Student: The target is a TonB C-terminal domain-containing protein from an unclassified Lysobacter, possibly just one domain of it.

Target sequence: MTSPVSLPSLRIVAATVALCASLAACKKPAEEPIIRSTEPLAVSTPPPTYPMELGCEDIGGTAVLKVVIGVEGKPTDIRIVQTSKTKQLDDAAVAAVRGWTFRAATRAGKPTPVSIQVPVTFAPPAVRPESCFVYDEEKKNKL

Starting 68-residue minibinder: NFDKFKFESPEARRKFEEAMKLAGSTSPAGINVDIRMQALQEELGDDISQEEKERKFQEFYDKYIPNQ

Predicted structure:
């Protein structure tokens, strides 16, 4: 009729098992691979053609273009986000960038489209080109 | 456009001006420097210390700016 039931060792064993199981289940996700992004790399960027009339008139400016570089490393969309204030310069900037080539940006090793901003500056030469003489003579004769 | 590159050190300011001259070119090197500077500016937060900002810029400069 004696029952020595109050042994605390049974509760300690159960608690220990539960803790070990929890720790073992949480270790696997710690080895997640590093996901790397790379920036696009310009490969060929032929300069824009400066329109002779504008260069001879000392007209310059900067156009800022937003350029989407596609997965094949080519511009797929080109927008003017800041005008040079001169349509012909803006058009020359867009025409030049259309011919540019890049190595595509990557995300997790996959080529991914990316947008960049490209300033294109047209600075008139400090010394007026001699070819402007022809332009000056033609301008005179049209008046 | 590169507002995050305000440096207290005169040496860092000179290096920034040098990088800006290269980034102003439409050569592949100039375009690539400009792309990398835009990426670095996005990485720089508003709460980065001046010392950390100058350290990150120095790492960029050493990696992408030709020998001086």
């Amino acid at each position: 009729m004696t029952s020595p039931v109050s042994l605390p060792s049974l509760r300690i064993v159960a608690a220990t098992v539960a803790l070990c199981a929890s720790l073992a289940a949480c270790k696997k996700p710690a080895e997640e691979p590093i996901i790397r992004s790379t920036e696009p790399l310009a490969v060929s960027t032929p300069p824009p053609t400066y329109p002779m009339e504008l260069g001879c008139e000392d007209i310059g400016g900067t156009a800022v273009l937003k350029v989407v570089i596609g997965v094949e490393g080519k511009p797929t969309d080109i927008r003017i986000v800041q005008t040079s204030k001169t349509k012909q310069l803006d058009d020359a900037a867009v025409a030049a960038v259309r011919g540019w080539t890049f190595r595509a940006a990557t995300r997790a090793g996959k080529p991914t489209p990316v947008s960049i901003q490209v300033p294109v500056t047209f600075a008139p030469p400090a010394v007026r080109p001699e070819s402007c003489f022809v332009y000056d003579e033609e301008k005179k004769n049209k008046l | 456009n590169f507002d995050k590159f305000k440096f207290e050190s005169p040496e860092a300011r000179r290096k920034f001006e040098e990088a800006m001259k290269l980034a102003g070119s439409t050569s592949p090197a100039g375009i690539n420097v400009d792309i990398r500077m835009q990426a670095l500016q996005e990485e720089l937060g508003d709460d980065i210390s001046q010392e950390e900002k100058e350290r990150k810029f120095q790492e960029f400069y050493d990696k992408y700016i030709p020998n001086q």

Where is the site?

Tutor: It spans the target's stretch from E39 to P48, its strand from I116 to T121, and neighbors such as W100. The binder meets it mainly with helix 2 and the preceding loop. All structures and outcomes here are model predictions, not experimental results.

Student: Binder residues A12, E17 and Q41 make no steady target contact. How does binding shift, if at all, with A12L+E17R+Q41M?

Tutor: Predicted binding doesn't appreciably shift. The new side chains also stay clear of the target, which probably explains it. The starting design remains the incumbent, our best so far.

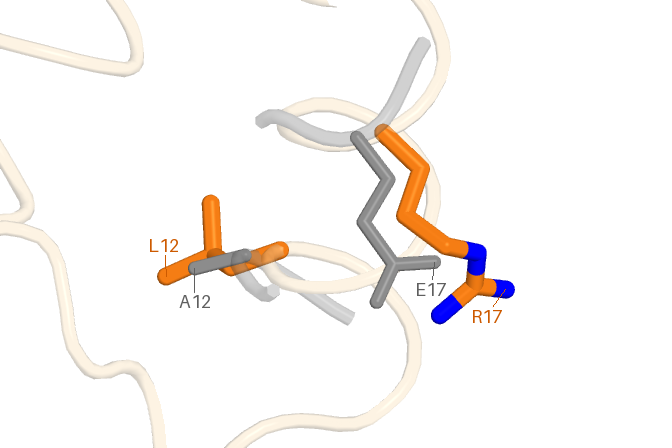
A12L and E17R, with old side chains gray and new ones orange; target residues would be blue, but none is close enough to draw. In every panel, a dashed line is a polar contact in that particular model; only those that persist from model to model count as bonds in the text.

Student: T26 hydrogen-bonds through its backbone to target T45 and rests on W100. P28 lies against target A42 and V43, and Q38 bonds to the target's Q117 backbone. Verdict on T26I+P28D+Q38F?

Tutor: Strongly detrimental in the prediction, with no reliable placement of the binder. Removing two polar side chains and putting charge against a nonpolar patch could each contribute.

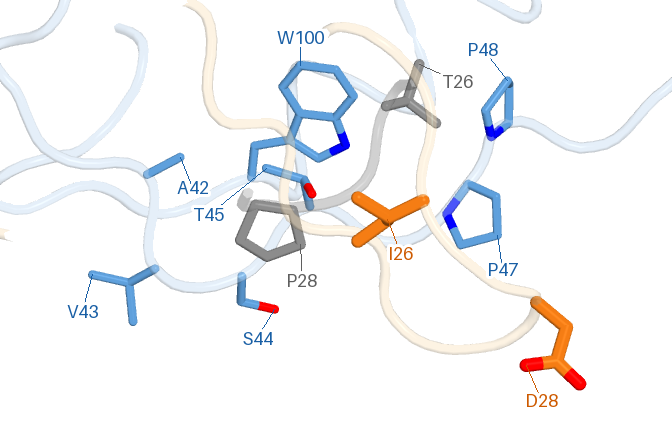
T26I and P28D overlaid on the incumbent's pose, near target A42, V43, T45 and W100.

Student: S27 grazes target T45, I31 contacts target A42 and W100, and I35 contacts target P40 and I116. Is S27D+I31D+I35V deleterious to binding?

Tutor: Yes, severely so in the model, which finds no convincing complex. Aspartate beside tryptophan may be costly to bury, and valine may underfill the space at 35.

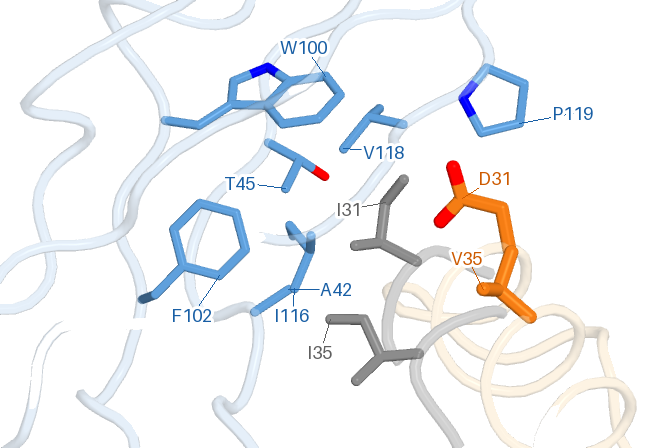
I31D and I35V overlaid on the incumbent's pose, near target A42, W100, I116 and V118.

Student: D34 only brushes target Q117 and P119, while A12 and I48 have no steady contact. What would you expect A12L+D34A+I48P to do to binding?

Tutor: Probably strengthen it, and this variant becomes the incumbent. A34 settles on target P119, while L12 and P48 stay off the interface. The binder shifts: T26 trades target W100 for P48, and I35 trades target P40 for V118. A methyl group plausibly suits a proline ring better than a carboxylate does, though the other substitutions may contribute.

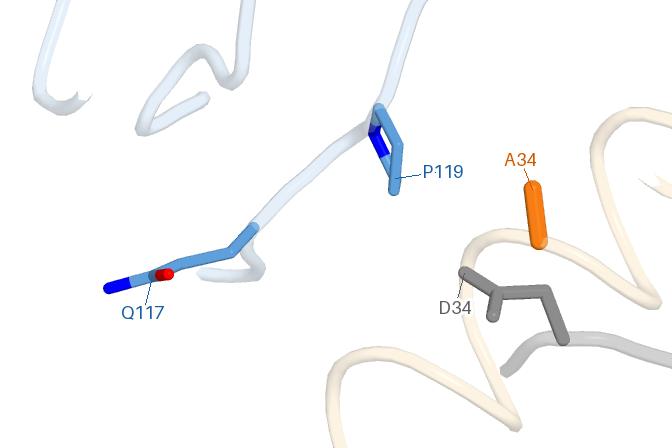
D34A beside target Q117 and P119.

Student: A34 now rests on target P119, and L44 and N67 are away from the interface. How does binding shift with A34I+L44N+N67K?

Tutor: The prediction shifts downward, so the incumbent stays. I34 still meets P119, and the other two remain out of contact, but I35 loses target V118 and Q38 loses target V64. Extra bulk may nudge the helix, or N44 may weaken the binder's fold.

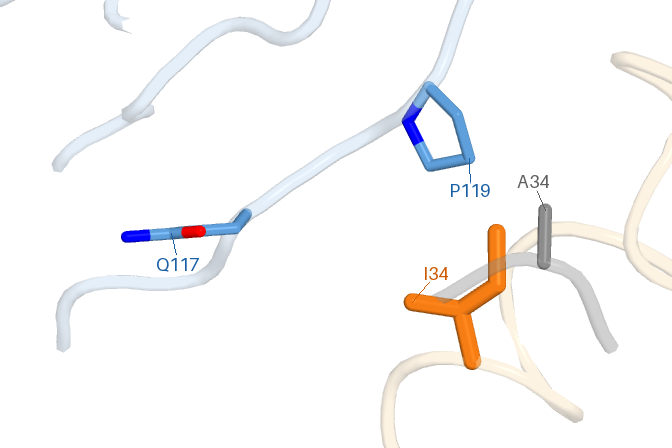
A34I beside target Q117 and P119.

Student: A23 and G24 skim target T121, and P28 sits on target V43. Verdict on A23M+G24L+P28F?

Tutor: Detrimental, as modelled. M23 grazes target P119, L24 leans on it and bonds through its backbone to T121, and F28 covers target A42 and V43. However, the binder moves and T26 loses its bond to target T45. The larger residues seem to gain contacts by displacing the loop.

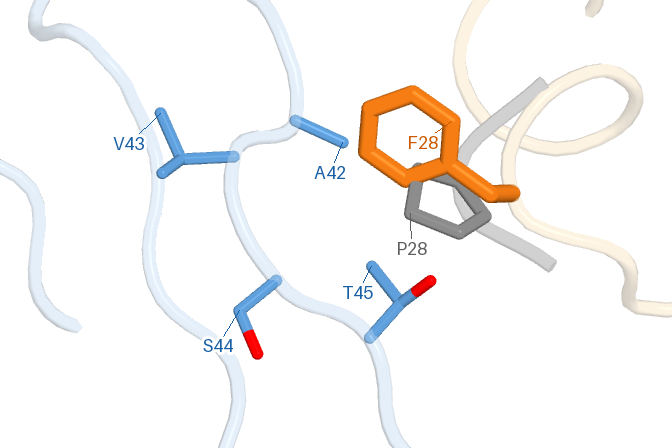
P28F beside target A42, V43, S44 and T45.

Student: G24 lies near target T121, T26 bonds to target T45 and touches P47 and P48, and I35 rests on target V118. Is G24Q+T26V+I35K deleterious?

Tutor: Yes, the predicted loss is large, and no dependable pose emerges. Lysine brings charge to a hydrophobic spot, and valine removes threonine's hydroxyl. Either could matter, as could crowding at 24.

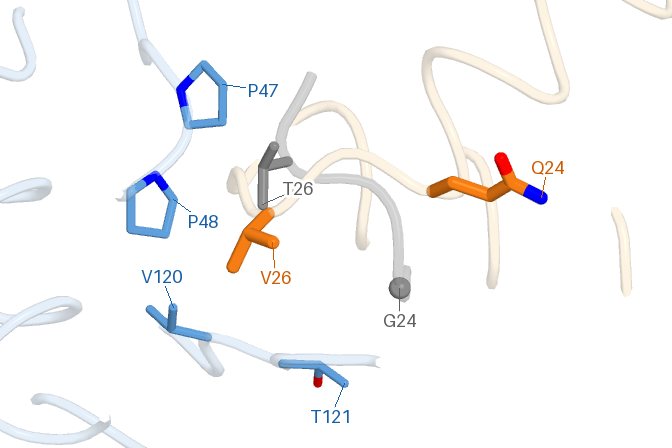
T26V and G24Q near target P47, P48, V120 and T121.

Student: N1 grazes target Q82. R36 forms a salt bridge with target E39 and bonds to the P40 backbone. Q38 bonds to target Q117 and contacts V64 and P119. What should N1H+R36L+Q38L do to binding?

Tutor: Probably weaken it. H1 gains packing on target V64 and Q82, and L38 keeps the same neighbors, but L36 hardly reaches E39. Leucine side chains cannot form salt bridges or hydrogen bonds, the likely cost here.

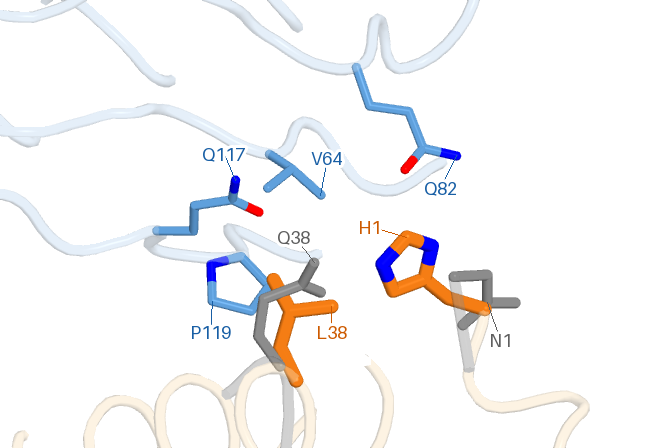
Q38L and N1H near target V64, Q82, Q117 and P119.

Student: T26 bonds to target T45 beside P47 and P48, S27 brushes T45, and I31 presses on target A42, T45 and W100. How does binding shift with T26S+S27T+I31A?

Tutor: Upward in the prediction, giving a new incumbent. S26 keeps the backbone bond and contacts target P47 and W100, while T27 and A31 touch only lightly. The binder repositions: M20 and A23 reach target P119, and N1 bonds to target Q117, though A34 and I35 loosen from that strand. Smaller side chains may let helix 1 approach.

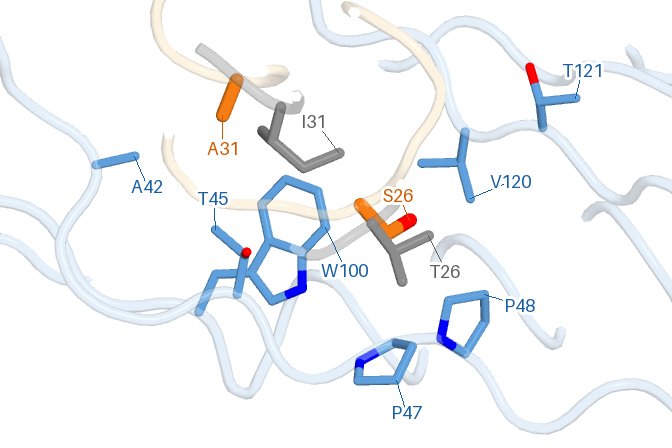
T26S and I31A near target A42, T45, P47 and W100.

Student: A23 now rests on target P119, G24 shares a backbone-to-backbone hydrogen bond with target T121, and I35 contacts target E39, P40 and I116. Verdict on A23M+G24T+I35F?

Tutor: Heavily detrimental by prediction, with no trustworthy docking. All three add bulk where the chains already meet, so crowding is plausible.

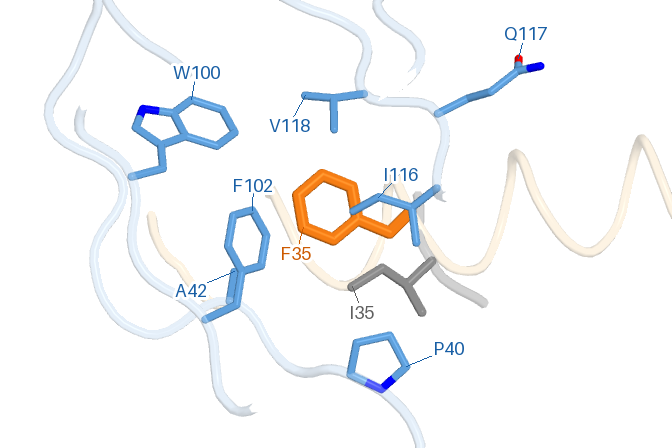
I35F among target P40, W100, F102, I116 and V118.

Student: P28 lies on target A42 and T45, with A23 and I35 placed as before. Is A23I+P28H+I35V deleterious?

Tutor: Yes, greatly, in a prediction that cannot settle on a pose. I35V has now appeared in two such variants, suggesting that isoleucine's extra carbon matters, but its companions could also be responsible.

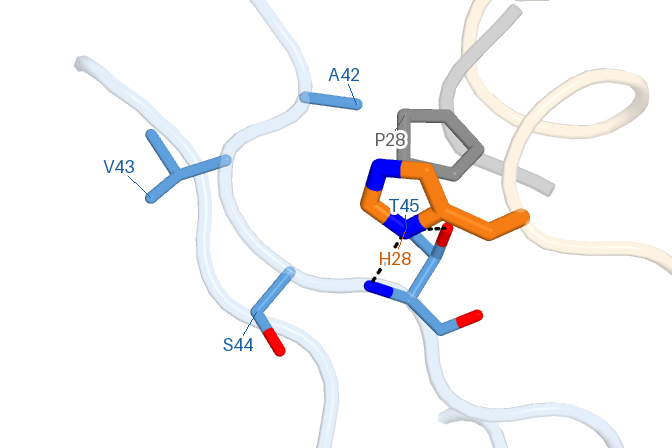
P28H beside target A42, V43, S44 and T45.

Student: A34 lightly touches target Q117, V118 and P119, I35 sits by target P40 and I116, and R36 pairs with target E39. What do you expect from A34Y+I35N+R36Y?

Tutor: Probably much weaker binding, and the binder's placement becomes uncertain. The variant gives up both a hydrophobic anchor and a charge pair, and tyrosine may crowd the strand.

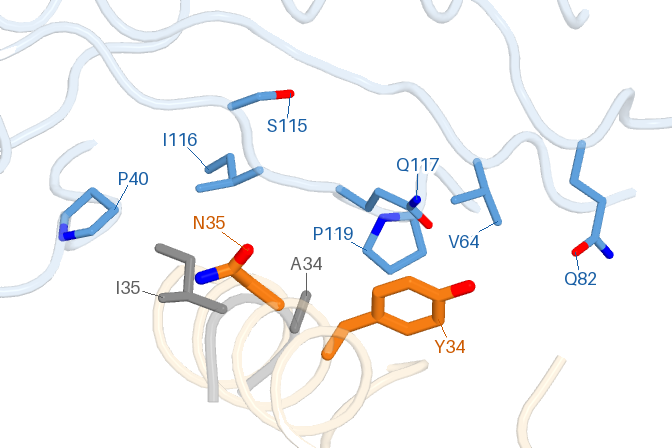
I35N and A34Y near target P40, I116, Q117 and P119.

Student: F2 skims target Q117 and P119, P28 contacts target A42 and T45, and R36 holds target E39. How does binding shift with F2L+P28V+R36L?

Tutor: Sharply downward, as computed. V28 keeps its neighbors and adds a backbone bond to T45, but L2 and L36 lose steady contact. The binder moves, pulling M20 and A23 off P119. New bonds around T45 apparently cannot offset losses elsewhere.

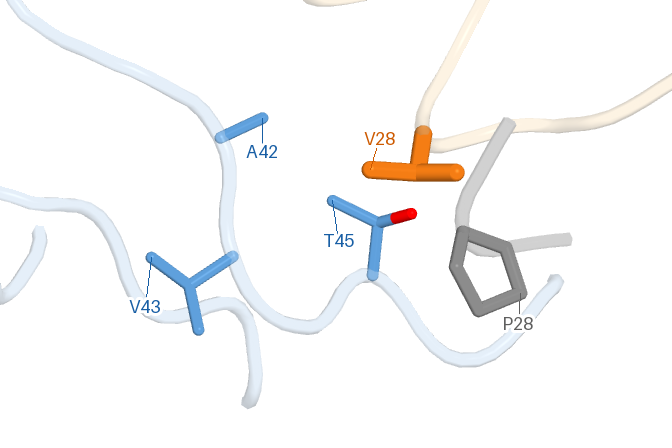
P28V beside target A42, V43 and T45.

Student: N1 bonds through its backbone to target Q117, while L22 and N67 make no steady contact. Verdict on N1G+L22F+N67P?

Tutor: Beneficial in the model, so this becomes the incumbent. G1 keeps that bond, which needs no side chain, and F22 and P67 stay off the target. A34 regains target P119, and Q38 bonds to Q117. The contacts don't reveal which substitution causes this.

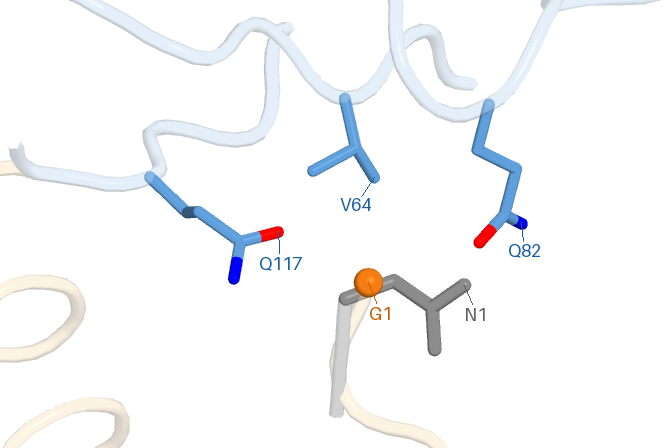
N1G near target V64, Q82 and Q117.

Student: G24 bonds to the target's T121 backbone, S26 bonds to target T45 beside P47 and W100, and R36 pairs with target E39. Is G24S+S26L+R36M deleterious?

Tutor: Yes, the predicted drop is large. S24 and M36 make no steady contact, and L26 touches only target P48. The binder shifts, and G1, F2 and M20 also let go. Losing both backbone bonds and the salt bridge probably explains it.

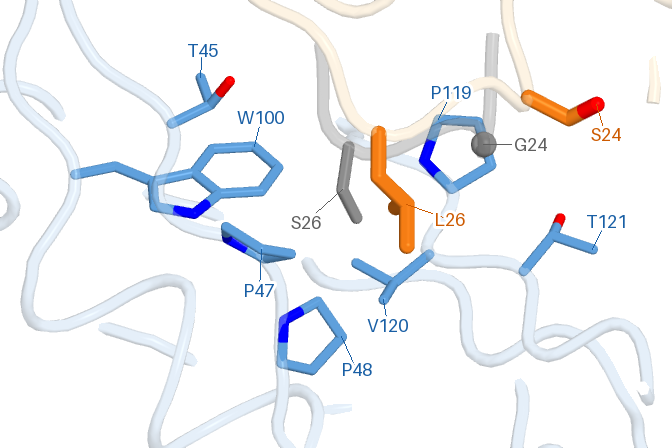
S26L and G24S near target T45, P48, W100 and T121.

Student: G1 and G24 make backbone bonds to target Q117 and T121 respectively, and I65 is off the interface. What should G1N+G24A+I65F do to binding?

Tutor: Probably weaken it. A24 keeps its bond and adds contact with target P119 and V120, and F65 stays clear. N1 touches Q117 without bonding, F2 loses Q117, and A34 loses P119. Even a methyl at 24 may disturb the fit, though reversing N1G could also explain the decline.

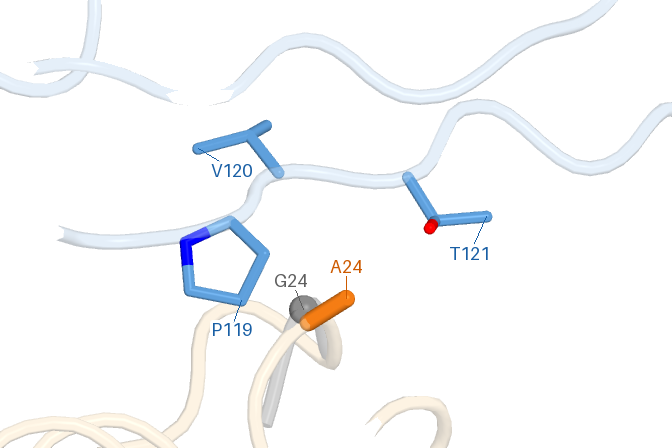
G24A beside target P119, V120 and T121.

Student: A23 rests on target P119, G24 bonds to target T121, and A31 just brushes target A42, T45 and W100. How does binding shift with A23R+G24A+A31L?

Tutor: Far downward in the prediction. L31 contacts target A42, W100, F102 and V118, and R23 stays on P119. But the binder moves, and A24, G1, F2 and M20 lose their contacts. Filling that hydrophobic space may lever the rest away.

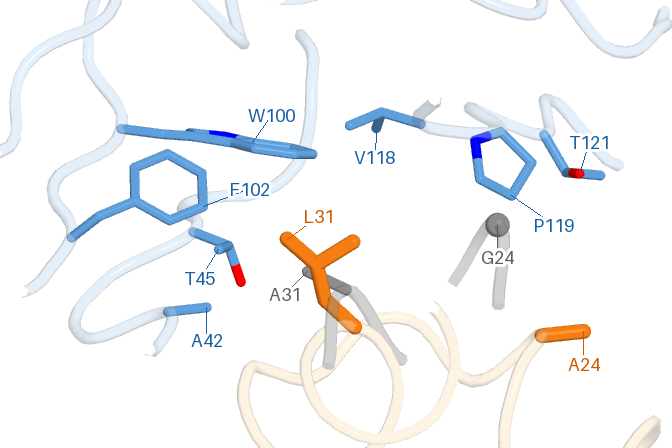
A31L and G24A near target A42, W100, F102, V118 and T121.

Student: Which design is best overall?

Tutor: The one carrying A12L+D34A+I48P, T26S+S27T+I31A and N1G+L22F+N67P. It is predicted to bind far better than the start, with a confidently modelled interface.

Final sequence: GFDKFKFESPELRRKFEEAMKFAGSSTPAGANVAIRMQALQEELGDDPSQEEKERKFQEFYDKYIPPQ

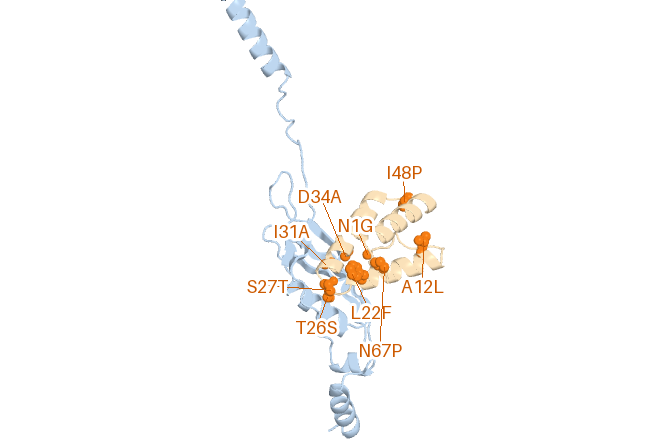
The final complex, with the target pale blue, the binder pale orange, and side chains that differ from the start as orange spheres.

Student: What does this target want from a binder?

Tutor: The predictions favor a close fit built from small residues, though no substitution was tested alone. On the binder, that means glycine at 24 for backbone pairing with target T121, serine at 26 by target T45 and W100, and alanines at 23, 31 and 34. G1, F2 and M20 add contacts along target Q117 and P119.

In helix 2, they favor proline at 28 against target A42 and V43, isoleucine at 35 against target P40 and I116, arginine at 36 for target E39, and glutamine at 38 for target Q117. N32, never varied, bonds to the target's A42 backbone.

They disfavor added bulk at the small positions, nonpolar replacements at 26, 36 and 38, and every replacement tried at 28 and 35. Extra local packing repeatedly fails to pay when hydrogen bonds are lost elsewhere.